Target, a ferritin family protein from a Bacillota bacterium: MGNILKFALQMELDGKNFYHKLALHVKDSSHKKALLSLANDEEKHYHQIKAMLETDLNKDLDTEQLVGLQNVFQEQVFVVDYEQLSIIEIYQLALRFEELSVLFYRELAANSMDKAVKTVFIQLSEEEEMHRLQIWQLIQLLNRPEEWYPYLDL

Starting nanobody: QVQLQESGGGLVQAGGSLRLSCAASGNISSINSMGWYRQAPGKERELVAGITRSGATIYADSVKGRFTISRDNAKNTVYLQMNSLKPEDTAVYYCAVSELYVPLGVGDVNYWGQGTQVTVSS

Here is the predicted structure of the unmutated complex.
């Protein structure tokens, strides 16, 4: 597979396309907008990594540091019926993607020899962690029908 | 806790069919998905098919078009209809339930059944 930056680039493209696919199956405009915003953020990450690759074309990451890292969507051989997914199920898939992306960028940061590259991977991991927390909080809200009834007689 | 009662395994000739069923009971209020996994000798356990609370389905590519998962929510029962069986489908099949809405891997499973042997002879 070669350079780990090429892996990261492909993963960001896959992430953008994933969020676009989820948004296609969502009718509610605010949920669709949220998913498209996530797709746009993945596209920003794609361009950040592409810029790093273009400036670091003559720099190789240590291939020994790349052992054990994989695009978590590589080898995924499942057929999912996206049209039947509920909105909370869609956000659970998004949550899974963000959890794996946080782990991925943390591993890249830990294995980076270049200080500037390491700093970018740390920042990317923190941005994915913010997305993870946002999605997790939304799942909690959607999973909890009205818990508080200010009009409820006790 | 959750109890899973599996049935329907056995021996069948290639090209044949089997139907697996699994009823969930106990403290099931937090269960959001059900599915079937399999483990062939010398291989890791893998997802075969899953079904979410809303009825969305997930299939391993190797079984799509041959296997059909379904769920009876009133009975808390999941079924796997296995058609056009091949010798490579021979495995122990496990019913599984998850608190996750869309489980994709073994680590996503909260409760396992005991497993039922499916053997497909050539």
């Amino acid at each position: 597979m070669g350079n780990i930056l090429k892996f990261a680039l492909q993963m960001e493209l896959d992430g953008k396309n994933f969020y676009h696919k989820l948004a296609l199956h969502v009718k509610d405009s605010s949920h669709k907008k949220a998913l498209l915003s996530l797709a746009n953020d993945e596209e920003k990450h794609y361009h950040q990594i592409k810029a790093m690759l273009e400036t670091d074309l003559n720099k190789d990451l240590d291939t020994e540091q790349l052992v054990g890292l994989q695009n978590v969507f590589q080898e995924q051989v499942f057929v999912v019926d996206y049209e039947q997914l509920s909105i909370i199920e869609i956000y659970q898939l998004a949550l899974r993607f963000e959890e794996l992306s946080v782990l991925f960028y943390r591993e890249l940061a830990a294995n980076s020899m270049d200080k500037a590259v390491k700093t970018v991977f740390i920042q990317l991991s923190e941005e994915e962690e913010m997305h993870r927390l946002q999605i997790w909080q939304l799942i909690q809200l959607l999973n909890r029908p009205e818990e508080w009834y200010p009009y409820l007689d006790l | 806790q959750v109890q899973l009662q599996e049935s329907g395994g056995g021996l069948v000739q290639a090209g044949g069919s089997l139907r697996l069923s699994c009823a969930a009971s106990g403290n099931i209020s937090s269960i959001n998905s059900m599915g079937w996994y399999r483990q062939a000798p010398g291989k890791e356990r893998e997802l075969v098919a899953g079904i979410t609370r809303s009825g969305a389905t997930i299939y391993a590519d190797s079984v799509k078009g041959r296997f059909t998962i379904s769920r009876d929510n009133a009975k808390n029962t999941v079924y796997l209809q296995m058609n056009s069986l091949k010798p490579e489908d021979t495995a122990v099949y496990y019913c599984a339930v998850s608190e996750l809405y869309v489980p994709l891997g073994v680590g996503d499973v909260n409760y396992w059944g005991q497993g039922t042997q499916v053997t497909v002879s050539s």

Residues are numbered sequentially along each chain, not by an antibody scheme. The site on the target spans a strand (Phe78 to Val80), loop residues around it (Gln76, Val77, Asp81, Leu85, Ser86), helical residues (Gln84, Ile88, Glu89, Gln92, Leu93, Arg96) and the loop residue Asn143. The nanobody's CDR2 and adjoining framework lie along the strand and reach Glu89, while CDR3 mainly faces the helical part.

All structures and binding changes here are computational predictions, not experimental observations. Each mutant is compared with its parent, the best design up to that point.

## Mutant 1: T52A and V102L

What happens when T52A in CDR2 is combined with V102L in CDR3? The pair is predicted to weaken binding greatly. In the parent, the nanobody's Thr52 hydrogen-bonds to and rests against target Glu89. Its Val102 sits against target Glu89 and Leu93, with a backbone hydrogen bond to Gln92. Alanine drops the hydroxyl, and leucine is longer and branches farther out. The mutant cannot be placed reliably on the target, and the blame cannot be divided between the substitutions.

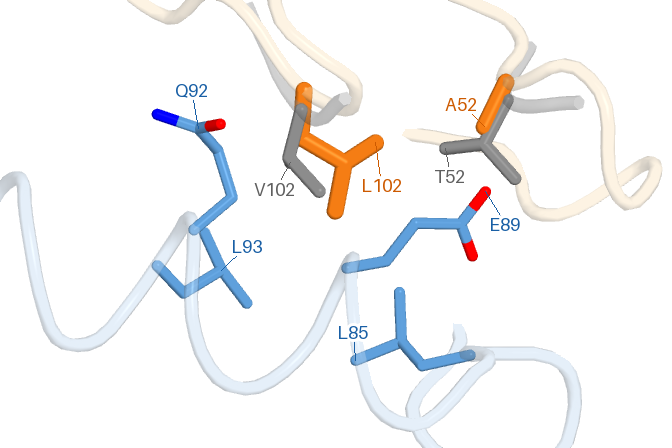
V102L and T52A near target Leu85, Glu89, Gln92 and Leu93, with old side chains gray, new ones orange and target residues blue. Each close-up shows one of several predicted models, with close polar atoms joined by dashes; a bond that most other predictions lack is treated as absent in the text.

## Mutant 2: V102I

How does V102I fare alone? It scores far below the parent, with no dependable bound structure. Isoleucine keeps valine's branching and adds just one carbon, which suggests that the space beside target Glu89 and Leu93 has little room to spare.

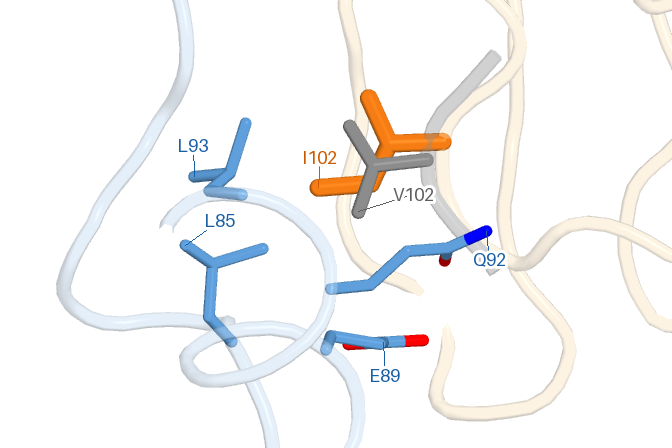
V102I with target Leu85, Glu89, Gln92 and Leu93.

## Mutant 3: I58L

What does I58L in CDR2 do? Predicted binding falls sharply. The nanobody's Ile58 lies against Phe78 and Val80, a hydrophobic patch on the target strand, but the mutant's position is uncertain. Leucine has the same size and hydrophobicity with different branching, and the contacts do not explain so large a drop.

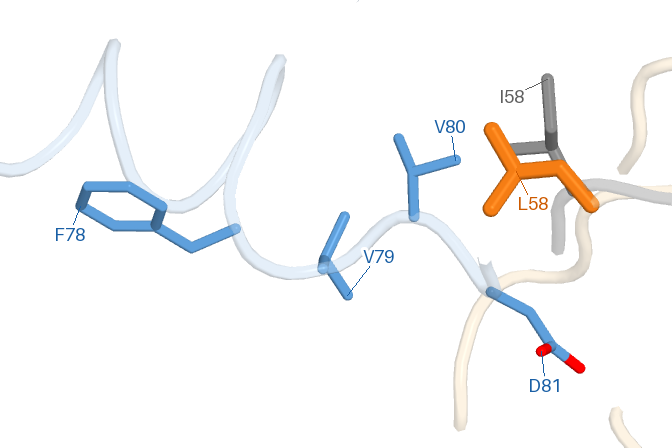
I58L with target Phe78, Val79, Val80 and Asp81.

## Mutant 4: Y59I

And Y59I, next along CDR2? It is predicted to strengthen binding and becomes the parent. Tyrosine and isoleucine both make a backbone-to-backbone hydrogen bond with target Val79. Elsewhere, the nanobody's Leu47 gains a backbone hydrogen bond to target Gln76, and its Leu104 now touches target Arg96. Isoleucine favors extended backbones and may steady the strand pairing, though that is an inference.

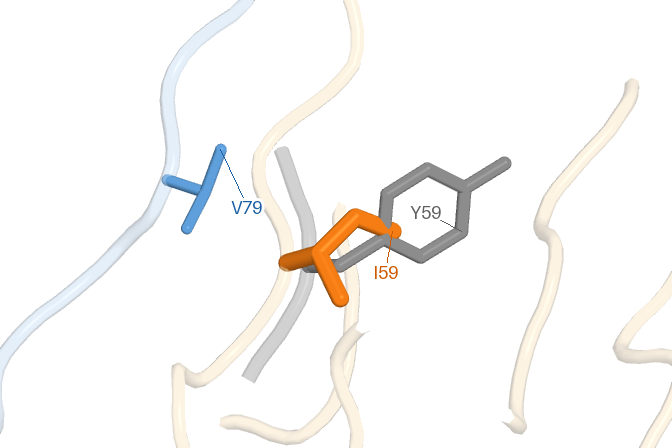
Y59I beside target Val79.

## Mutant 5: V102I

How does V102I behave with Ile59 in place? The mutant is predicted to bind worse than its parent. Ile102 keeps valine's contact with target Leu93 but loses the packing against Glu89 and the backbone hydrogen bond to Gln92. The contacts just gained by the nanobody's Leu47 and Leu104 also vanish. The extra carbon plausibly nudges CDR3 out of its seat.

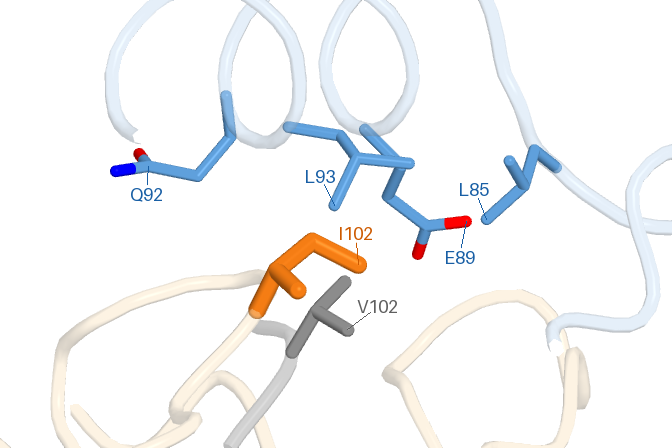
V102I among target Leu85, Glu89, Gln92 and Leu93.

## Mutant 6: T52E and Y101F

What follows from T52E in CDR2 together with Y101F in CDR3? This mutant scores far below the parent and yields no trustworthy complex. Glutamate replaces Thr52's hydrogen bond to target Glu89 with a potentially repulsive negative charge. Phenylalanine keeps the ring that Tyr101 lays against target Ile88, Glu89 and Gln92, but lacks the hydroxyl suited to bonding with Asn143. This mutant alone cannot separate the two effects.

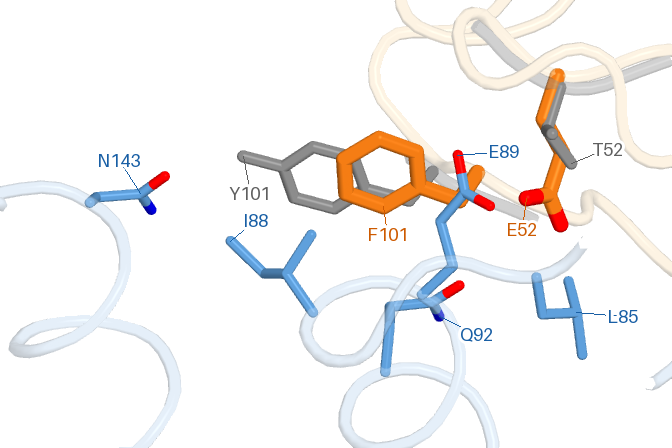
Y101F and T52E, overlaid on the parent's pose, with target Leu85, Ile88, Glu89, Gln92 and Asn143.

## Mutant 7: V106A

What is the effect of V106A in CDR3? Predicted binding is about the same, so the parent stays. Neither valine nor alanine makes a lasting contact with the target, so trimming this side chain probably removes little that the interface uses.

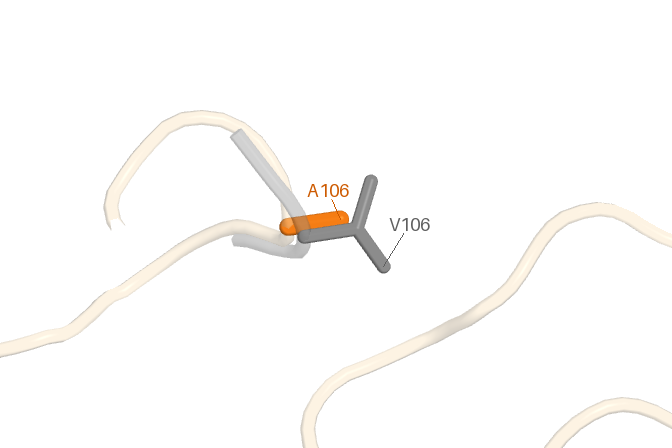
V106A, with no target residue near enough to be drawn.

## Mutant 8: G55Y

How does G55Y in CDR2 compare? It scores roughly level with the parent and is not kept. Glycine only grazes target Gln84, and the much larger tyrosine does no more, so the ring apparently finds no surface to cover. The backbone hydrogen bond from the nanobody's Leu47 to target Gln76 disappears without evident cost.

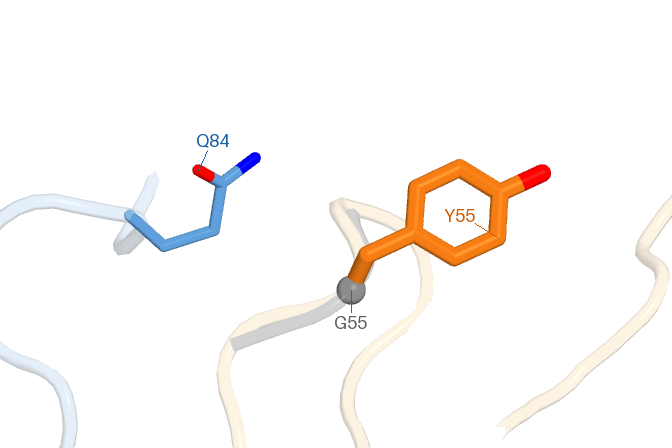
G55Y beside target Gln84.

## Mutant 9: D108W

What about D108W in CDR3? It is predicted to weaken binding severely. The nanobody's Asp108 forms a salt bridge with target Arg96, which neutral, bulky tryptophan cannot reproduce. No convincing bound arrangement emerges. The lost charge pair is a likely cause, although the added bulk may contribute.

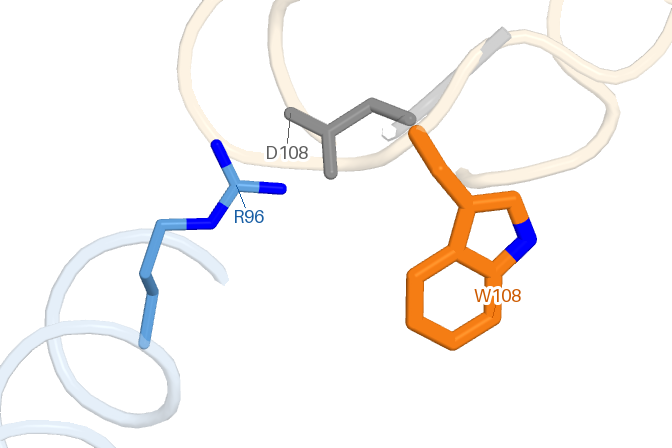
D108W, overlaid on the parent's pose, with target Arg96.

## Mutant 10: Y101F

What does Y101F do by itself? Predicted binding is essentially unchanged, and the parent stays. Phe101 still covers target Ile88, Glu89 and Gln92, losing the hydrogen bond to Asn143 but gaining a backbone one to Gln92. The nanobody's Leu47 also loses its bond to target Gln76, and Leu104 its contact with Arg96. The hydroxyl thus seems dispensable, which points to T52E as the main problem in mutant 6.

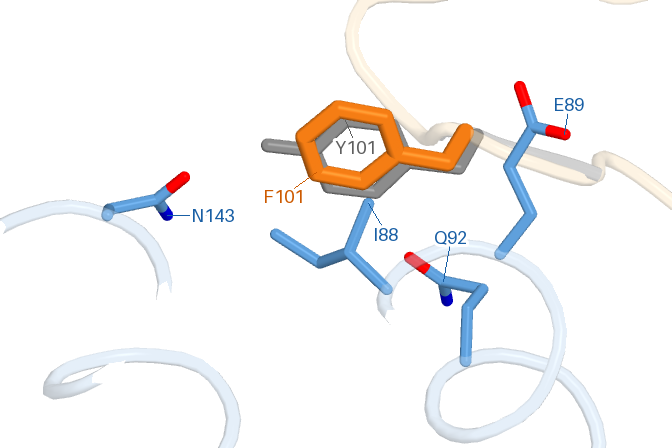
Y101F with target Ile88, Glu89, Gln92 and Asn143.

## Mutant 11: V102Q

How does V102Q in CDR3 turn out? The mutant is predicted to bind far worse, and its placement on the target is unreliable. Glutamine puts a longer, polar side chain where valine nestles against target Leu93 and Glu89. Every replacement tried here is larger than valine, so limited room is the simplest shared explanation.

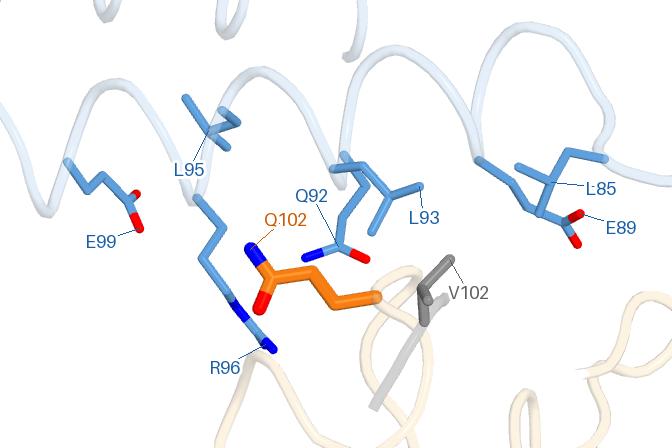
V102Q, overlaid on the parent's pose, with target Leu85, Glu89, Gln92, Leu93, Leu95, Arg96 and Glu99.

## Mutant 12: L100K

What comes of L100K in CDR3? It scores above the parent and is carried forward with Y59I. Leucine only brushes target Arg96, and lysine only brushes Gln92. The nanobody's Val102 trades its backbone hydrogen bond to Gln92 for packing against that residue. Lysine may suit this polar edge better than leucine, but the contacts give no clear reason for the gain.

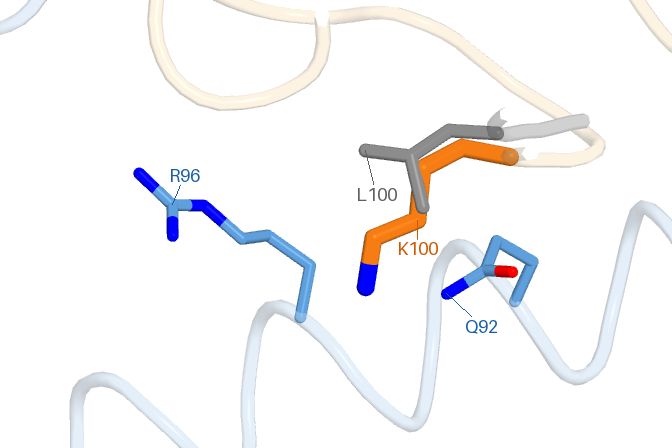
L100K with target Gln92 and Arg96.

## Mutant 13: T52Y and P103L

What happens with T52Y in CDR2 plus P103L in CDR3? Together they are predicted to strengthen binding, and both join the parent. Tyr52 gives up threonine's hydrogen bond to target Glu89, but still packs there and also reaches Leu85. The neighboring nanobody residue Arg53 gains a backbone hydrogen bond to Glu89, perhaps compensating. Meanwhile, Tyr101 loses contact with Glu89, and Lys100 comes near the like charge of target Arg96.

Neither proline nor leucine at 103 touches the target consistently, though removing proline could change the loop's shape. Wider packing by Tyr52 is a plausible explanation, but neither substitution is tested alone.

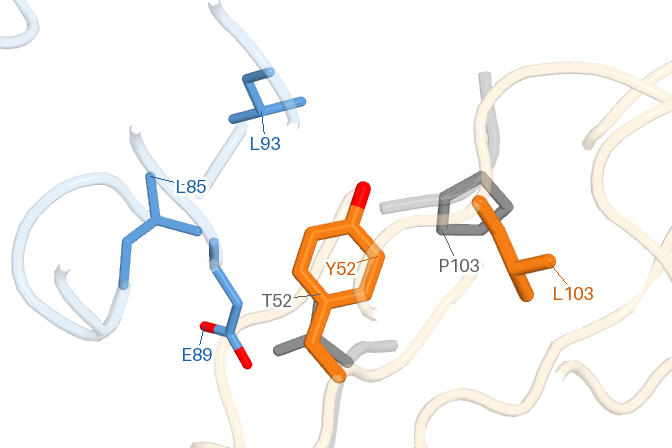
T52Y and P103L with target Leu85, Glu89 and Leu93.

## Mutant 14: I58L

How does I58L fare on this parent? It scores about the same and is not adopted. Leucine lies against target Phe78 and Val80 just as isoleucine does, so the patch can accommodate either shape. The contrast with mutant 3 suggests that the intervening substitutions make the modelled interface more tolerant.

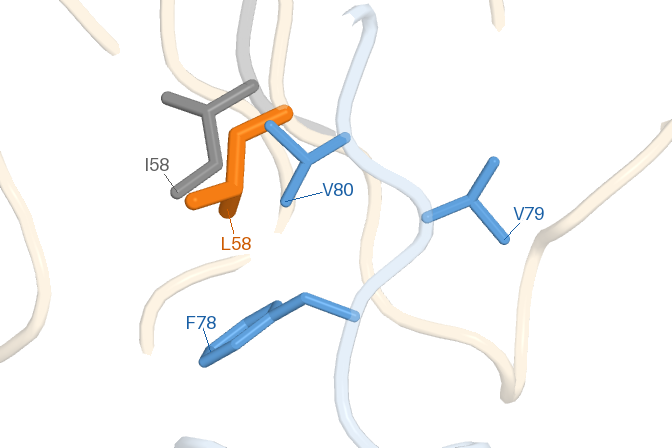
I58L with target Phe78, Val79 and Val80.

## Mutant 15: Y52N and R53M

What do Y52N and R53M do together in CDR2? Predicted binding is much weaker, with no reliable complex. Asparagine lacks the ring that Tyr52 spreads over target Leu85 and Glu89. Methionine could keep Arg53's backbone hydrogen bond to Glu89, but removes a positive charge near that acid. Either change, or both, could be responsible.

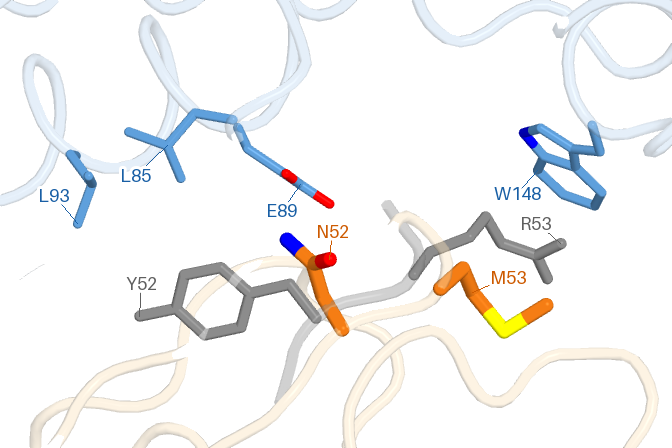
Y52N and R53M, overlaid on the parent's pose, with target Leu85, Glu89, Leu93 and Trp148.

## The resulting design

The best design is mutant 13, carrying T52Y, Y59I, L100K and P103L. It is predicted to bind far better than the starting nanobody, with a confidently modelled interface.

Its sequence: QVQLQESGGGLVQAGGSLRLSCAASGNISSINSMGWYRQAPGKERELVAGIYRSGATIIADSVKGRFTISRDNAKNTVYLQMNSLKPEDTAVYYCAVSEKYVLLGVGDVNYWGQGTQVTVSS

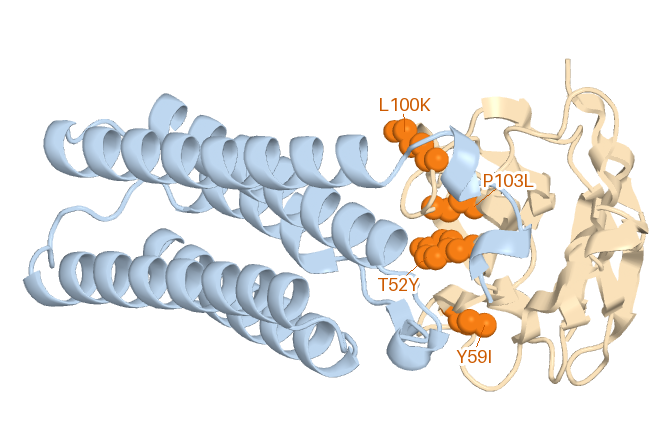
The final complex, with the target pale blue, the nanobody pale orange and side chains that differ from the start as orange spheres.

## What this target wants

Along the target strand, the predictions favor backbone pairing from nanobody positions 57, 59 and 61 to Asp81, Val79 and Val77, with isoleucine preferred over tyrosine at 59. Hydrophobic residues at 47, 58 and 104 surround target Phe78. Isoleucine is the safer choice at 58, since leucine's result depends on the parent.

Around target Glu89, the favored design has hydrogen bonds from Ser54 and the backbone of Arg53, plus Tyr52 reaching Leu85, introduced together with Leu103. On the helix, the predictions favor an aromatic ring at 101 against target Ile88 and Gln92, compact valine at 102 against Leu93, and aspartate at 108 opposite Arg96. Lysine is preferred over leucine at the peripheral position 100, while the substitutions tried at 55 and 106 make little difference.

The predictions argue against enlarging Val102, replacing Asp108 with a bulky neutral residue and, by inference, placing an acid at 52 beside target Glu89.